A surface that mixes acidic and basic side chains with small nonpolar patches and exposed backbone poses an awkward problem: a charge that suits one spot may be repelled at the next. The target here, a DUF4268 domain-containing protein from Verrucomicrobiota, presents such a surface to an antibody Fv.

Target sequence: MKKVFPLVSERHKPARLVEQIKGEVKKYLKRERNKSLPDDHDYWGFNCRLGQESGSAKVCHEKEIGKSLDHALAEGWKAIYLEILVEPRKRRSK

Starting Fv: VH: EVQLQQSGPVLVKPGASVKISCKASGYTFTNYFMHWVRQSNGKSLEWIGRIDPANGKTSYKHNFKDKASLTVDKSSSTAYMELHSLTSEDSAVYYCARNAVSYWGQGTTLTVSS VL: QAVVTQESALTTSPGETVTLTCRSSTGAVDDYLAANWVQEKPDHLFTGLIAGTDIRIPGVPARFSGSLIGDKAALTITGAQTEDEAIYFCALQLGISVVFGGGTKLTVL

Modelled complex:
Amino acid sequence: MKKVFPLVSERHKPARLVEQIKGEVKKYLKRERNKSLPDDHDYWGFNCRLGQESGSAKVCHEKEIGKSLDHALAEGWKAIYLEILVEPRKRRSK
Amino acid sequence: EVQLQQSGPVLVKPGASVKISCKASGYTFTNYFMHWVRQSNGKSLEWIGRIDPANGKTSYKHNFKDKASLTVDKSSSTAYMELHSLTSEDSAVYYCARNAVSYWGQGTTLTVSS
Amino acid sequence: QAVVTQESALTTSPGETVTLTCRSSTGAVDDYLAANWVQEKPDHLFTGLIAGTDIRIPGVPARFSGSLIGDKAALTITGAQTEDEAIYFCALQLGISVVFGGGTKLTVL
Repeated sequence: MKKVFPLVSERHKPARLVEQIKGEVKKYLKRERNKSLPDDHDYWGFNCRLGQESGSAKVCHEKEIGKSLDHALAEGWKAIYLEILVEPRKRRSK
Repeated sequence: EVQLQQSGPVLVKPGASVKISCKASGYTFTNYFMHWVRQSNGKSLEWIGRIDPANGKTSYKHNFKDKASLTVDKSSSTAYMELHSLTSEDSAVYYCARNAVSYWGQGTTLTVSS
Repeated sequence: QAVVTQESALTTSPGETVTLTCRSSTGAVDDYLAANWVQEKPDHLFTGLIAGTDIRIPGVPARFSGSLIGDKAALTITGAQTEDEAIYFCALQLGISVVFGGGTKLTVL
């Protein structure tokens, strides 16, 4: 997913928009984790970037997206760019 | 170090217009809304409106729609508020604030006197 | 047309815990009605404290916290200090609009 989410709307309060984004992210991650894996891979991993726009987005862990959205709300960001790229991975204990 | 530096105090006659500036530094100017707020004697803070510096789109409190005009100059990272048809009731301290709560300018005192 | 109501004045002592409240005329303050807190000190010095009801703005001392208590937003100062003597404004974000309360004057004696 590569998507810009507004944090300001005439119809919805910023905190409601953040909760909607959290829900959309949770649904996306669950769907992608349940897809069939290529041979020789153990799970679906995620490469995530988050920022005010695509050019300034920084690497983050998928578990920290919710906290980063709360920070964006506190900082009063106009919008969030969120990038979540899926890749097949192998477990390290191999 | 986010800083919002406002223009100095202004004394004008009723019926005049004034333009107050707010120069932003320490962040990417176009990434945040700029809000304007005033504080009058014996009154709480009043939200006037906001501007999106990226595209110039504005939103105003309904009672300020004909009173205030918000603009920006992206090249100088400066927001402006023009106030029209001034009366003594417009005498107040005016503030720019990034997202209305986080970072505030030092204020601009406007005095409208006969 | 929302009216935001705060206590007009509160008095506390150094080391005490004090709670300021913020009520909306249009209903309960909840997780979707972001409540923000701003401190005004002498010579018109405004400092943001809390955004999004409970998120401390970076650099704000840990003794300041935001929460919901019943149908109100609350700012709690745990272990008040003499430099906390100030006026505290609540601001509610109502979509694109912002509505300020009348401010609470906190005296620390």

All structures and effects on binding are computed estimates, and none has been tested experimentally. Numbering is sequential along each chain, and each variant is built on the running best, initially the starting Fv.

## Heavy-chain N31E and light-chain L33E

Once heavy-chain N31E and light-chain L33E are in the sequence, predicted affinity is far lower. Beforehand, heavy-chain Asn31 rests against target Gln52, and light-chain Leu33 grazes target Lys13. The variant cannot be placed reliably on the target, so contacts offer no explanation and neither glutamate can be blamed alone.

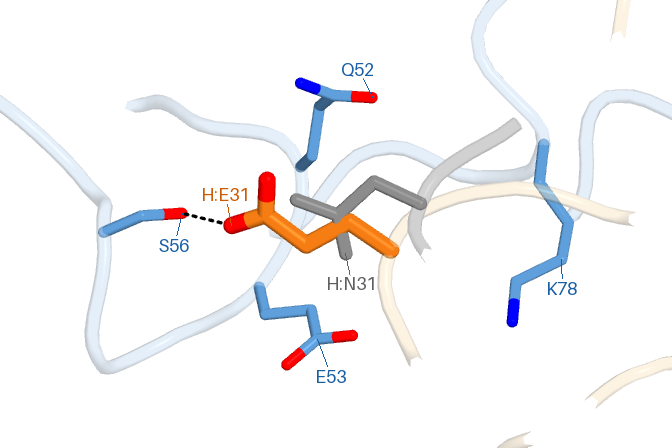
Heavy-chain N31E near target Gln52, Glu53, Ser56 and Lys78, with the old side chain gray, the new one orange and target residues blue. Only one of the repeated predictions is pictured each time, with dashes for its possible hydrogen bonds; the discussion ignores those that don't recur across predictions.

## Light-chain Y32N

In simulations of the complex, the light-chain Y32N variant binds about as favorably as the running best. Tyrosine lies against target Arg16, whereas asparagine meets target Lys13. The aromatic ring seems dispensable, but the exchange brings no advantage and is not kept.

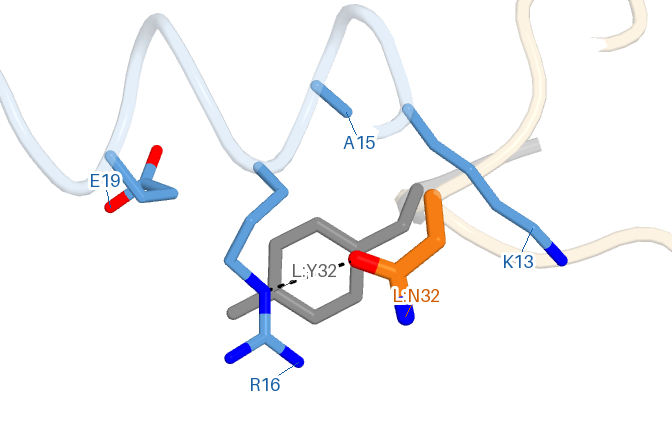
Light-chain Y32N beside target Lys13, Ala15, Arg16 and Glu19.

## Light-chain Y32G and D54S

Light-chain Y32G and D54S together bring a predicted gain in complex formation. Gly32 gives up the tyrosine's contact with target Arg16 and forms a backbone-to-backbone hydrogen bond with target Ala15, plausibly because removing the side chain lets the loop approach. Position 54 has no persistent target contact before or after, although its contribution cannot be separated out. Both mutations carry forward.

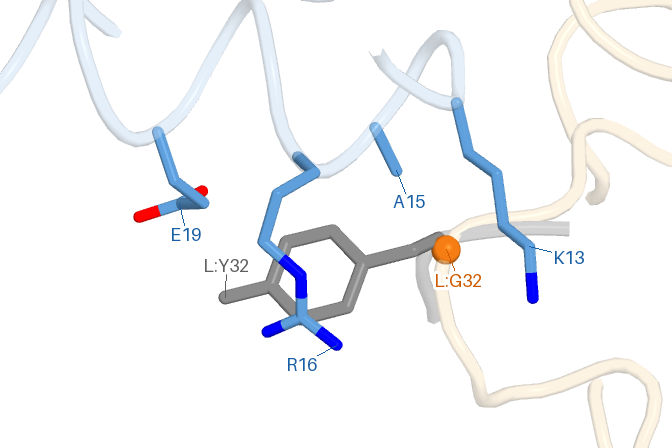
Light-chain Y32G with target Lys13, Ala15, Arg16 and Glu19.

## Light-chain I96Y

Once light-chain I96Y is made, the binder is expected to grip about as tightly as the running best. Isoleucine contacts target Glu10, and the larger tyrosine also reaches Val8 and Ser9 in the same target loop. Covering more surface does not automatically help, and isoleucine stays.

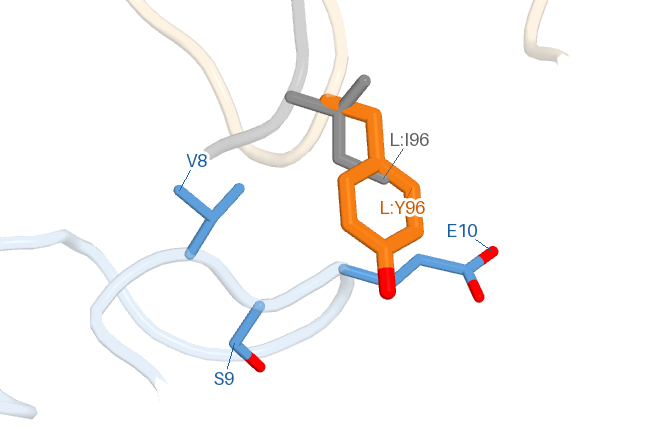
Light-chain I96Y beside target Val8, Ser9 and Glu10.

## Light-chain G32R

With light-chain G32R, the binder likely ranks below the running best in predicted affinity. In place of glycine's hydrogen bond to target Ala15, arginine brings a positive charge close to target Arg16, suggesting repulsion. Light-chain Leu33 and Gln93 also lose their respective contacts with target Lys13 and Pro14. Glycine is retained.

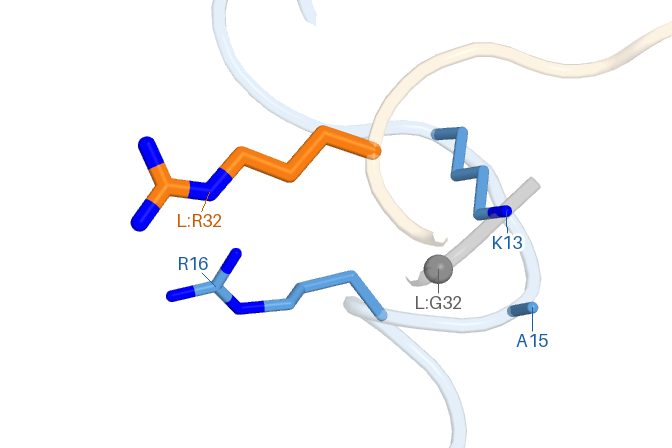
Light-chain G32R near target Lys13, Ala15 and Arg16.

## Heavy-chain Y32Q

With heavy-chain Y32Q in the sequence, computed affinity is essentially unchanged. Tyrosine hydrogen-bonds to target Gln52 and lies against target Gly76 and Trp77, while glutamine keeps only the Gly76 contact. New hydrogen bonds from heavy-chain Asn31 and Arg98 to the target backbone may compensate. The mutation is set aside.

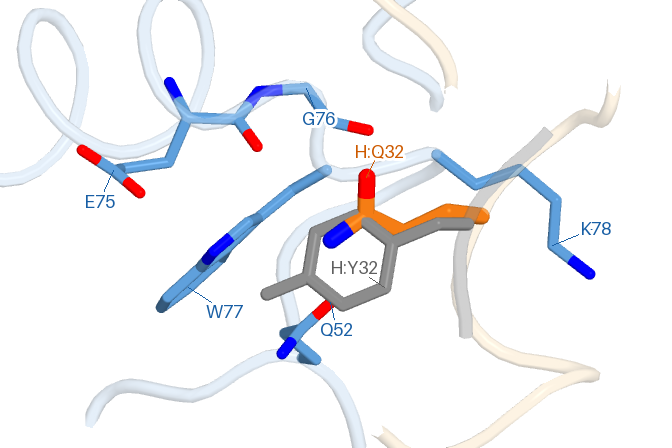
Heavy-chain Y32Q among target Gln52, Glu75, Gly76, Trp77 and Lys78.

## Light-chain P58T

The modeled light-chain P58T variant binds far more favorably than the running best and replaces it. Both proline and threonine only brush target Glu75, so direct contact does not explain the gain. Elsewhere, light-chain Asp31 gains a hydrogen bond to the backbone of target Ala15, and light-chain Leu33 shifts from target Lys13 to Pro14. Replacing a rigid proline may let the light chain settle differently.

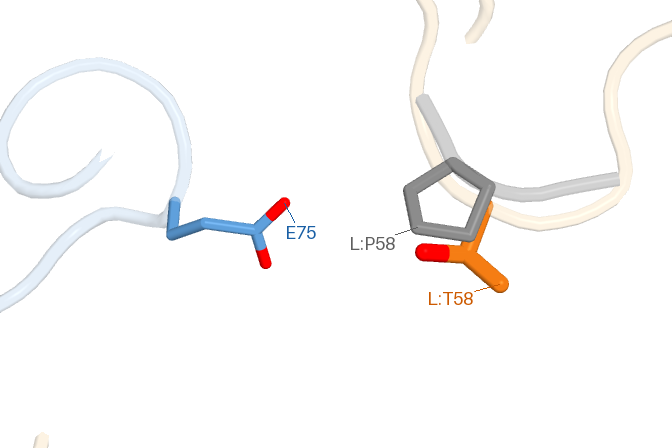
Light-chain P58T and target Glu75.

## Light-chain I96T

For light-chain I96T, the computed consequence is a large loss in binding. Threonine still touches target Glu10, but light-chain Asp31 and Leu33 lose their new contacts with target Ala15 and Pro14. Since tyrosine is tolerated here and the small, polar threonine is not, the position may need nonpolar bulk. Isoleucine remains.

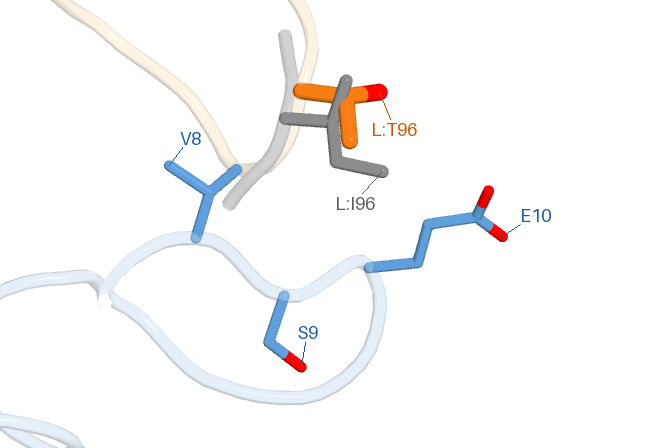
Light-chain I96T near target Val8, Ser9 and Glu10.

## Heavy-chain R98A

Once heavy-chain R98A is made, the predicted grip is far looser. Arg98 forms a salt bridge with target Glu75 in the starting Fv, though it only skims that residue in the running best. The alanine variant yields no trustworthy binding geometry. Arginine, which stays, may supply a complementary charge or support its own loop.

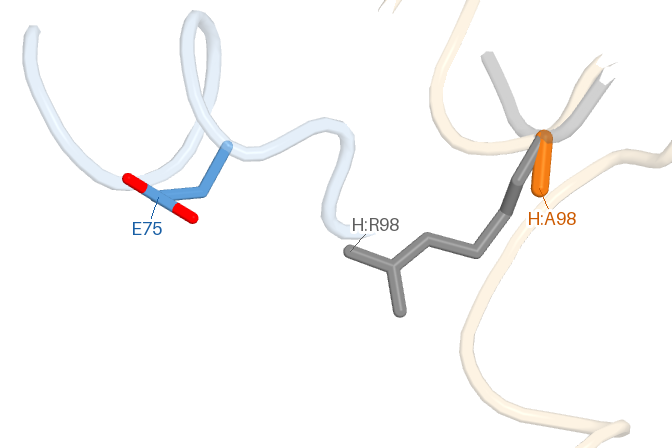
Heavy-chain R98A laid onto the earlier design's pose, with target Glu75.

## Heavy-chain F33Y and light-chain A34G

With heavy-chain F33Y and light-chain A34G, the binder is predicted to rank far below the running best. Phe33 normally sits against target Val8 and Lys78, and Ala34 against target Pro14. An added hydroxyl or a missing methyl could disturb this packing, but the variant's placement is too uncertain to tell. Neither mutation is kept.

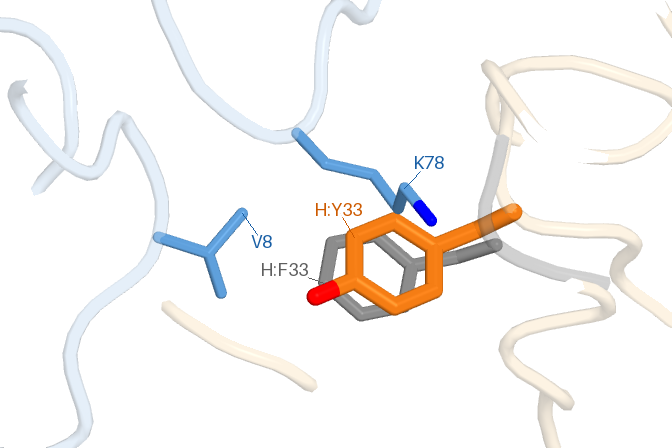
Heavy-chain F33Y with target Val8 and Lys78.

## Heavy-chain N99H

Once heavy-chain N99H is present, predicted affinity is higher. Histidine gives up asparagine's hydrogen bond to the backbone of target Glu75, keeps the contact with target Gly76 and reaches target Val8. Its ring may help by spanning two target loops. Meanwhile, light-chain Asp31 trades its contacts with target Ala15 for a salt bridge to target Lys13, and light-chain Gly32 regains its bond to Ala15. This variant becomes the running best.

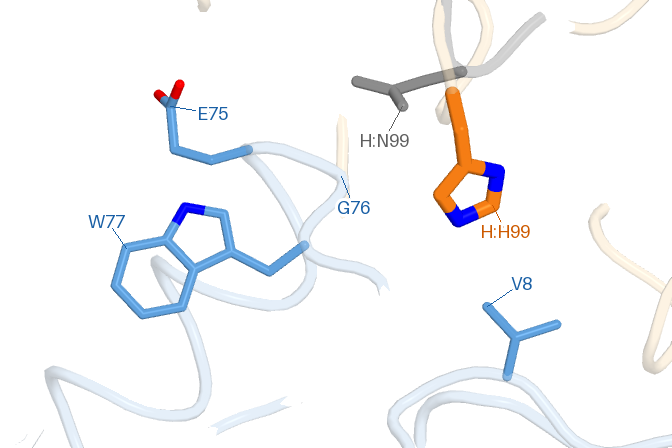
Heavy-chain N99H among target Val8, Glu75, Gly76 and Trp77.

## Heavy-chain Y32Q in a new background

In simulations, heavy-chain Y32Q now binds far less favorably than the running best. Tyrosine presses against target Glu75, Gly76 and Trp77, whereas glutamine makes only glancing contacts. No compensating hydrogen bonds appear this time, which may explain why a previously neutral mutation becomes costly. Tyrosine stays.

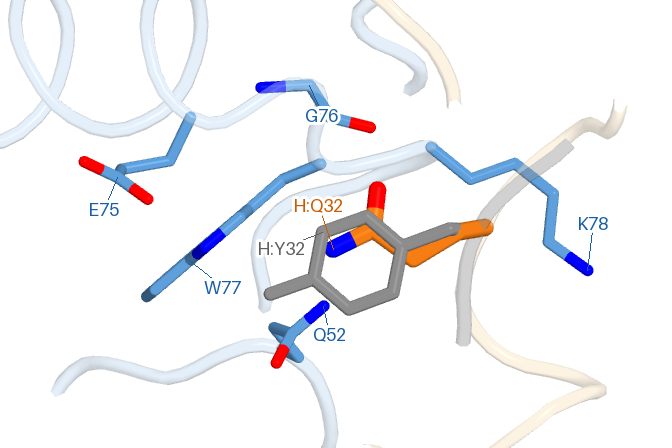
Heavy-chain Y32Q with target Gln52, Glu75, Gly76, Trp77 and Lys78.

## Light-chain I57Y

Light-chain I57Y brings a predicted loss in complex formation and is dropped. Isoleucine grazes target Ala74, and tyrosine adds only a faint contact with target Glu75. These peripheral contacts do not explain the loss.

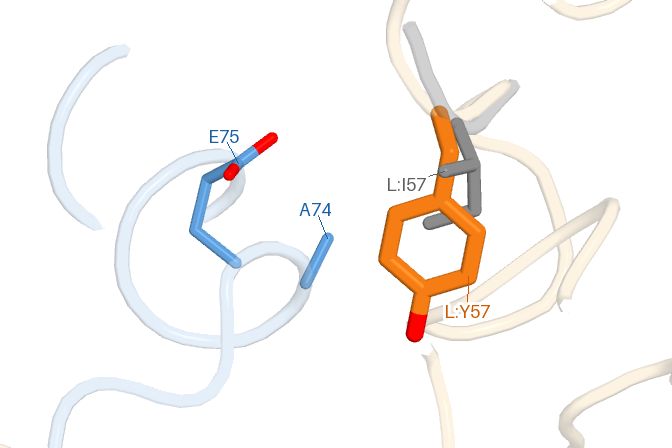
Light-chain I57Y near target Ala74 and Glu75.

## Heavy-chain R50Y

After heavy-chain R50Y, the binder is expected to hold the target about as tightly as the running best. Arginine scarcely reaches target Val8, while tyrosine hydrogen-bonds to target Glu10. The new bond may merely offset removing a positive charge near that glutamate, and the mutation is not adopted.

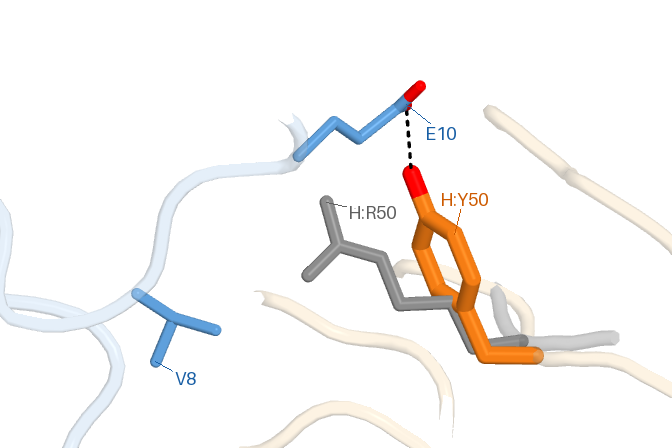
Heavy-chain R50Y beside target Val8 and Glu10.

## Heavy-chain F33L

With heavy-chain F33L, the binder likely ranks alongside the running best in modeled affinity. Leucine preserves the contacts with target Val8 and Lys78, suggesting that hydrophobicity matters more here than aromaticity. The links from light-chain Asp31 to target Lys13 and from light-chain Gly32 to target Ala15 disappear without evident net cost. Phenylalanine is retained.

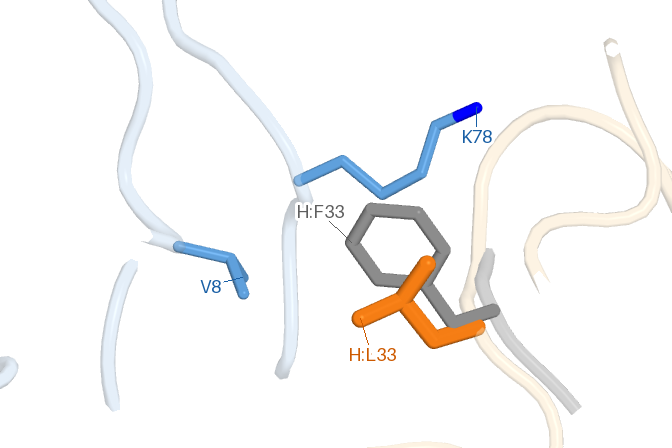
Heavy-chain F33L with target Val8 and Lys78.

## Heavy-chain N31I

Once heavy-chain N31I is in the sequence, computed affinity is lower. Isoleucine keeps the contact with target Gln52 and adds one with target Glu53. Both partners are polar, so a hydrocarbon side chain may displace their water without offering hydrogen bonds in return. Asparagine remains.

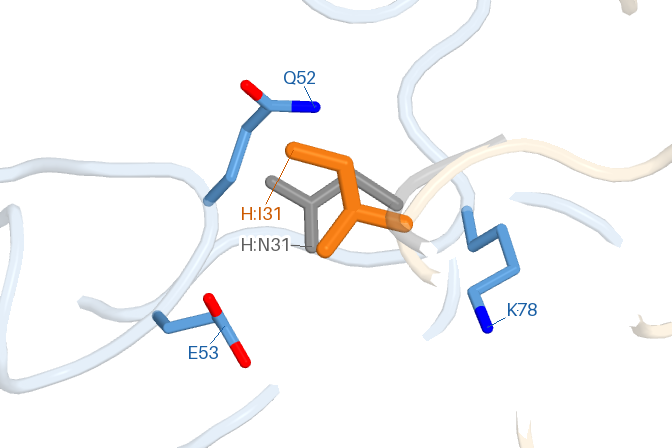
Heavy-chain N31I near target Gln52, Glu53 and Lys78.

## Light-chain I96Y in a new background

In the simulated complex, light-chain I96Y again binds about as favorably as the running best. Tyrosine keeps the contact with target Glu10 and adds target Val8. Isoleucine apparently supplies enough bulk already, and it stays.

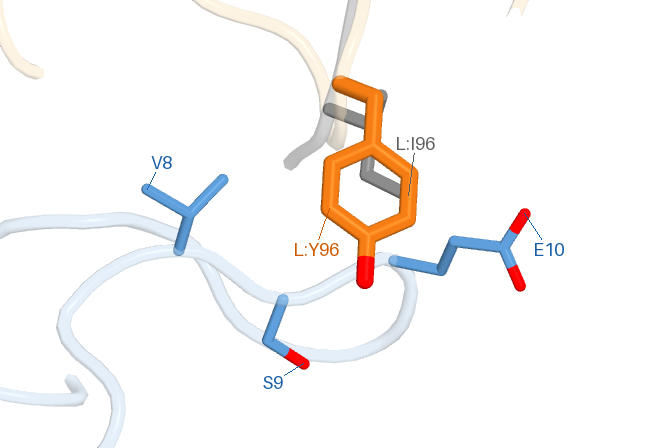
Light-chain I96Y with target Val8, Ser9 and Glu10.

## What this target wants

The best design carries light-chain Y32G, D54S and P58T with heavy-chain N99H. It is predicted to bind far better than the starting Fv, with a confidently modeled interface.

Final sequence: VH: EVQLQQSGPVLVKPGASVKISCKASGYTFTNYFMHWVRQSNGKSLEWIGRIDPANGKTSYKHNFKDKASLTVDKSSSTAYMELHSLTSEDSAVYYCARHAVSYWGQGTTLTVSS VL: QAVVTQESALTTSPGETVTLTCRSSTGAVDDGLAANWVQEKPDHLFTGLIAGTSIRITGVPARFSGSLIGDKAALTITGAQTEDEAIYFCALQLGISVVFGGGTKLTVL

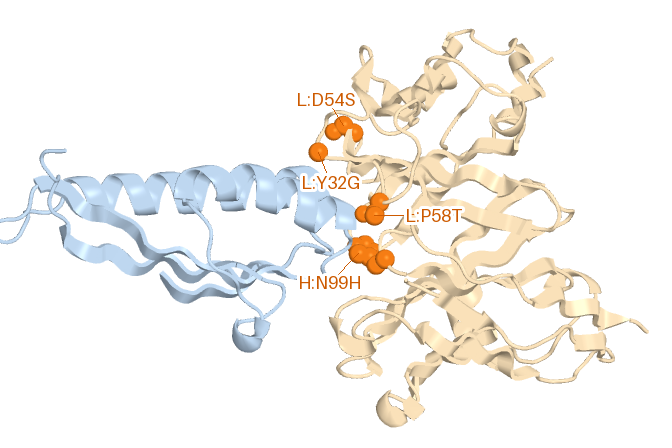
The final complex, with the target pale blue, the binder pale orange and side chains that differ from the start as orange spheres.

On the heavy chain, the predictions favor Tyr32 against target Glu75 through Trp77, a hydrophobic phenylalanine or leucine at 33, arginine at 98 near target Glu75, and histidine at 99 spanning target Val8 and Gly76. Polar heavy-chain Asn31 suits target Gln52. Heavy-chain Asp52 pairs with target Lys78, though no variant tests it.

On the light chain, they favor glycine at 32 beside the backbone of target Ala15 (introduced together with serine at 54), threonine over proline at 58, and a bulky isoleucine or tyrosine at 96. Acidic light-chain Asp31 complements target Lys13 and Arg16, while light-chain Ala51 and Ile55 lie against the target helix around Ala74.

The predictions disfavor arginine at light-chain 32, tyrosine at light-chain 57, threonine at light-chain 96 and isoleucine at heavy-chain 31, as well as trimming heavy-chain Tyr32 or Arg98 in the improved designs. Heavy-chain N31E with light-chain L33E, and heavy-chain F33Y with light-chain A34G, are disfavored as pairs. Extra contacts alone are a poor guide, and a mutation tolerated in one background needs checking again in the next.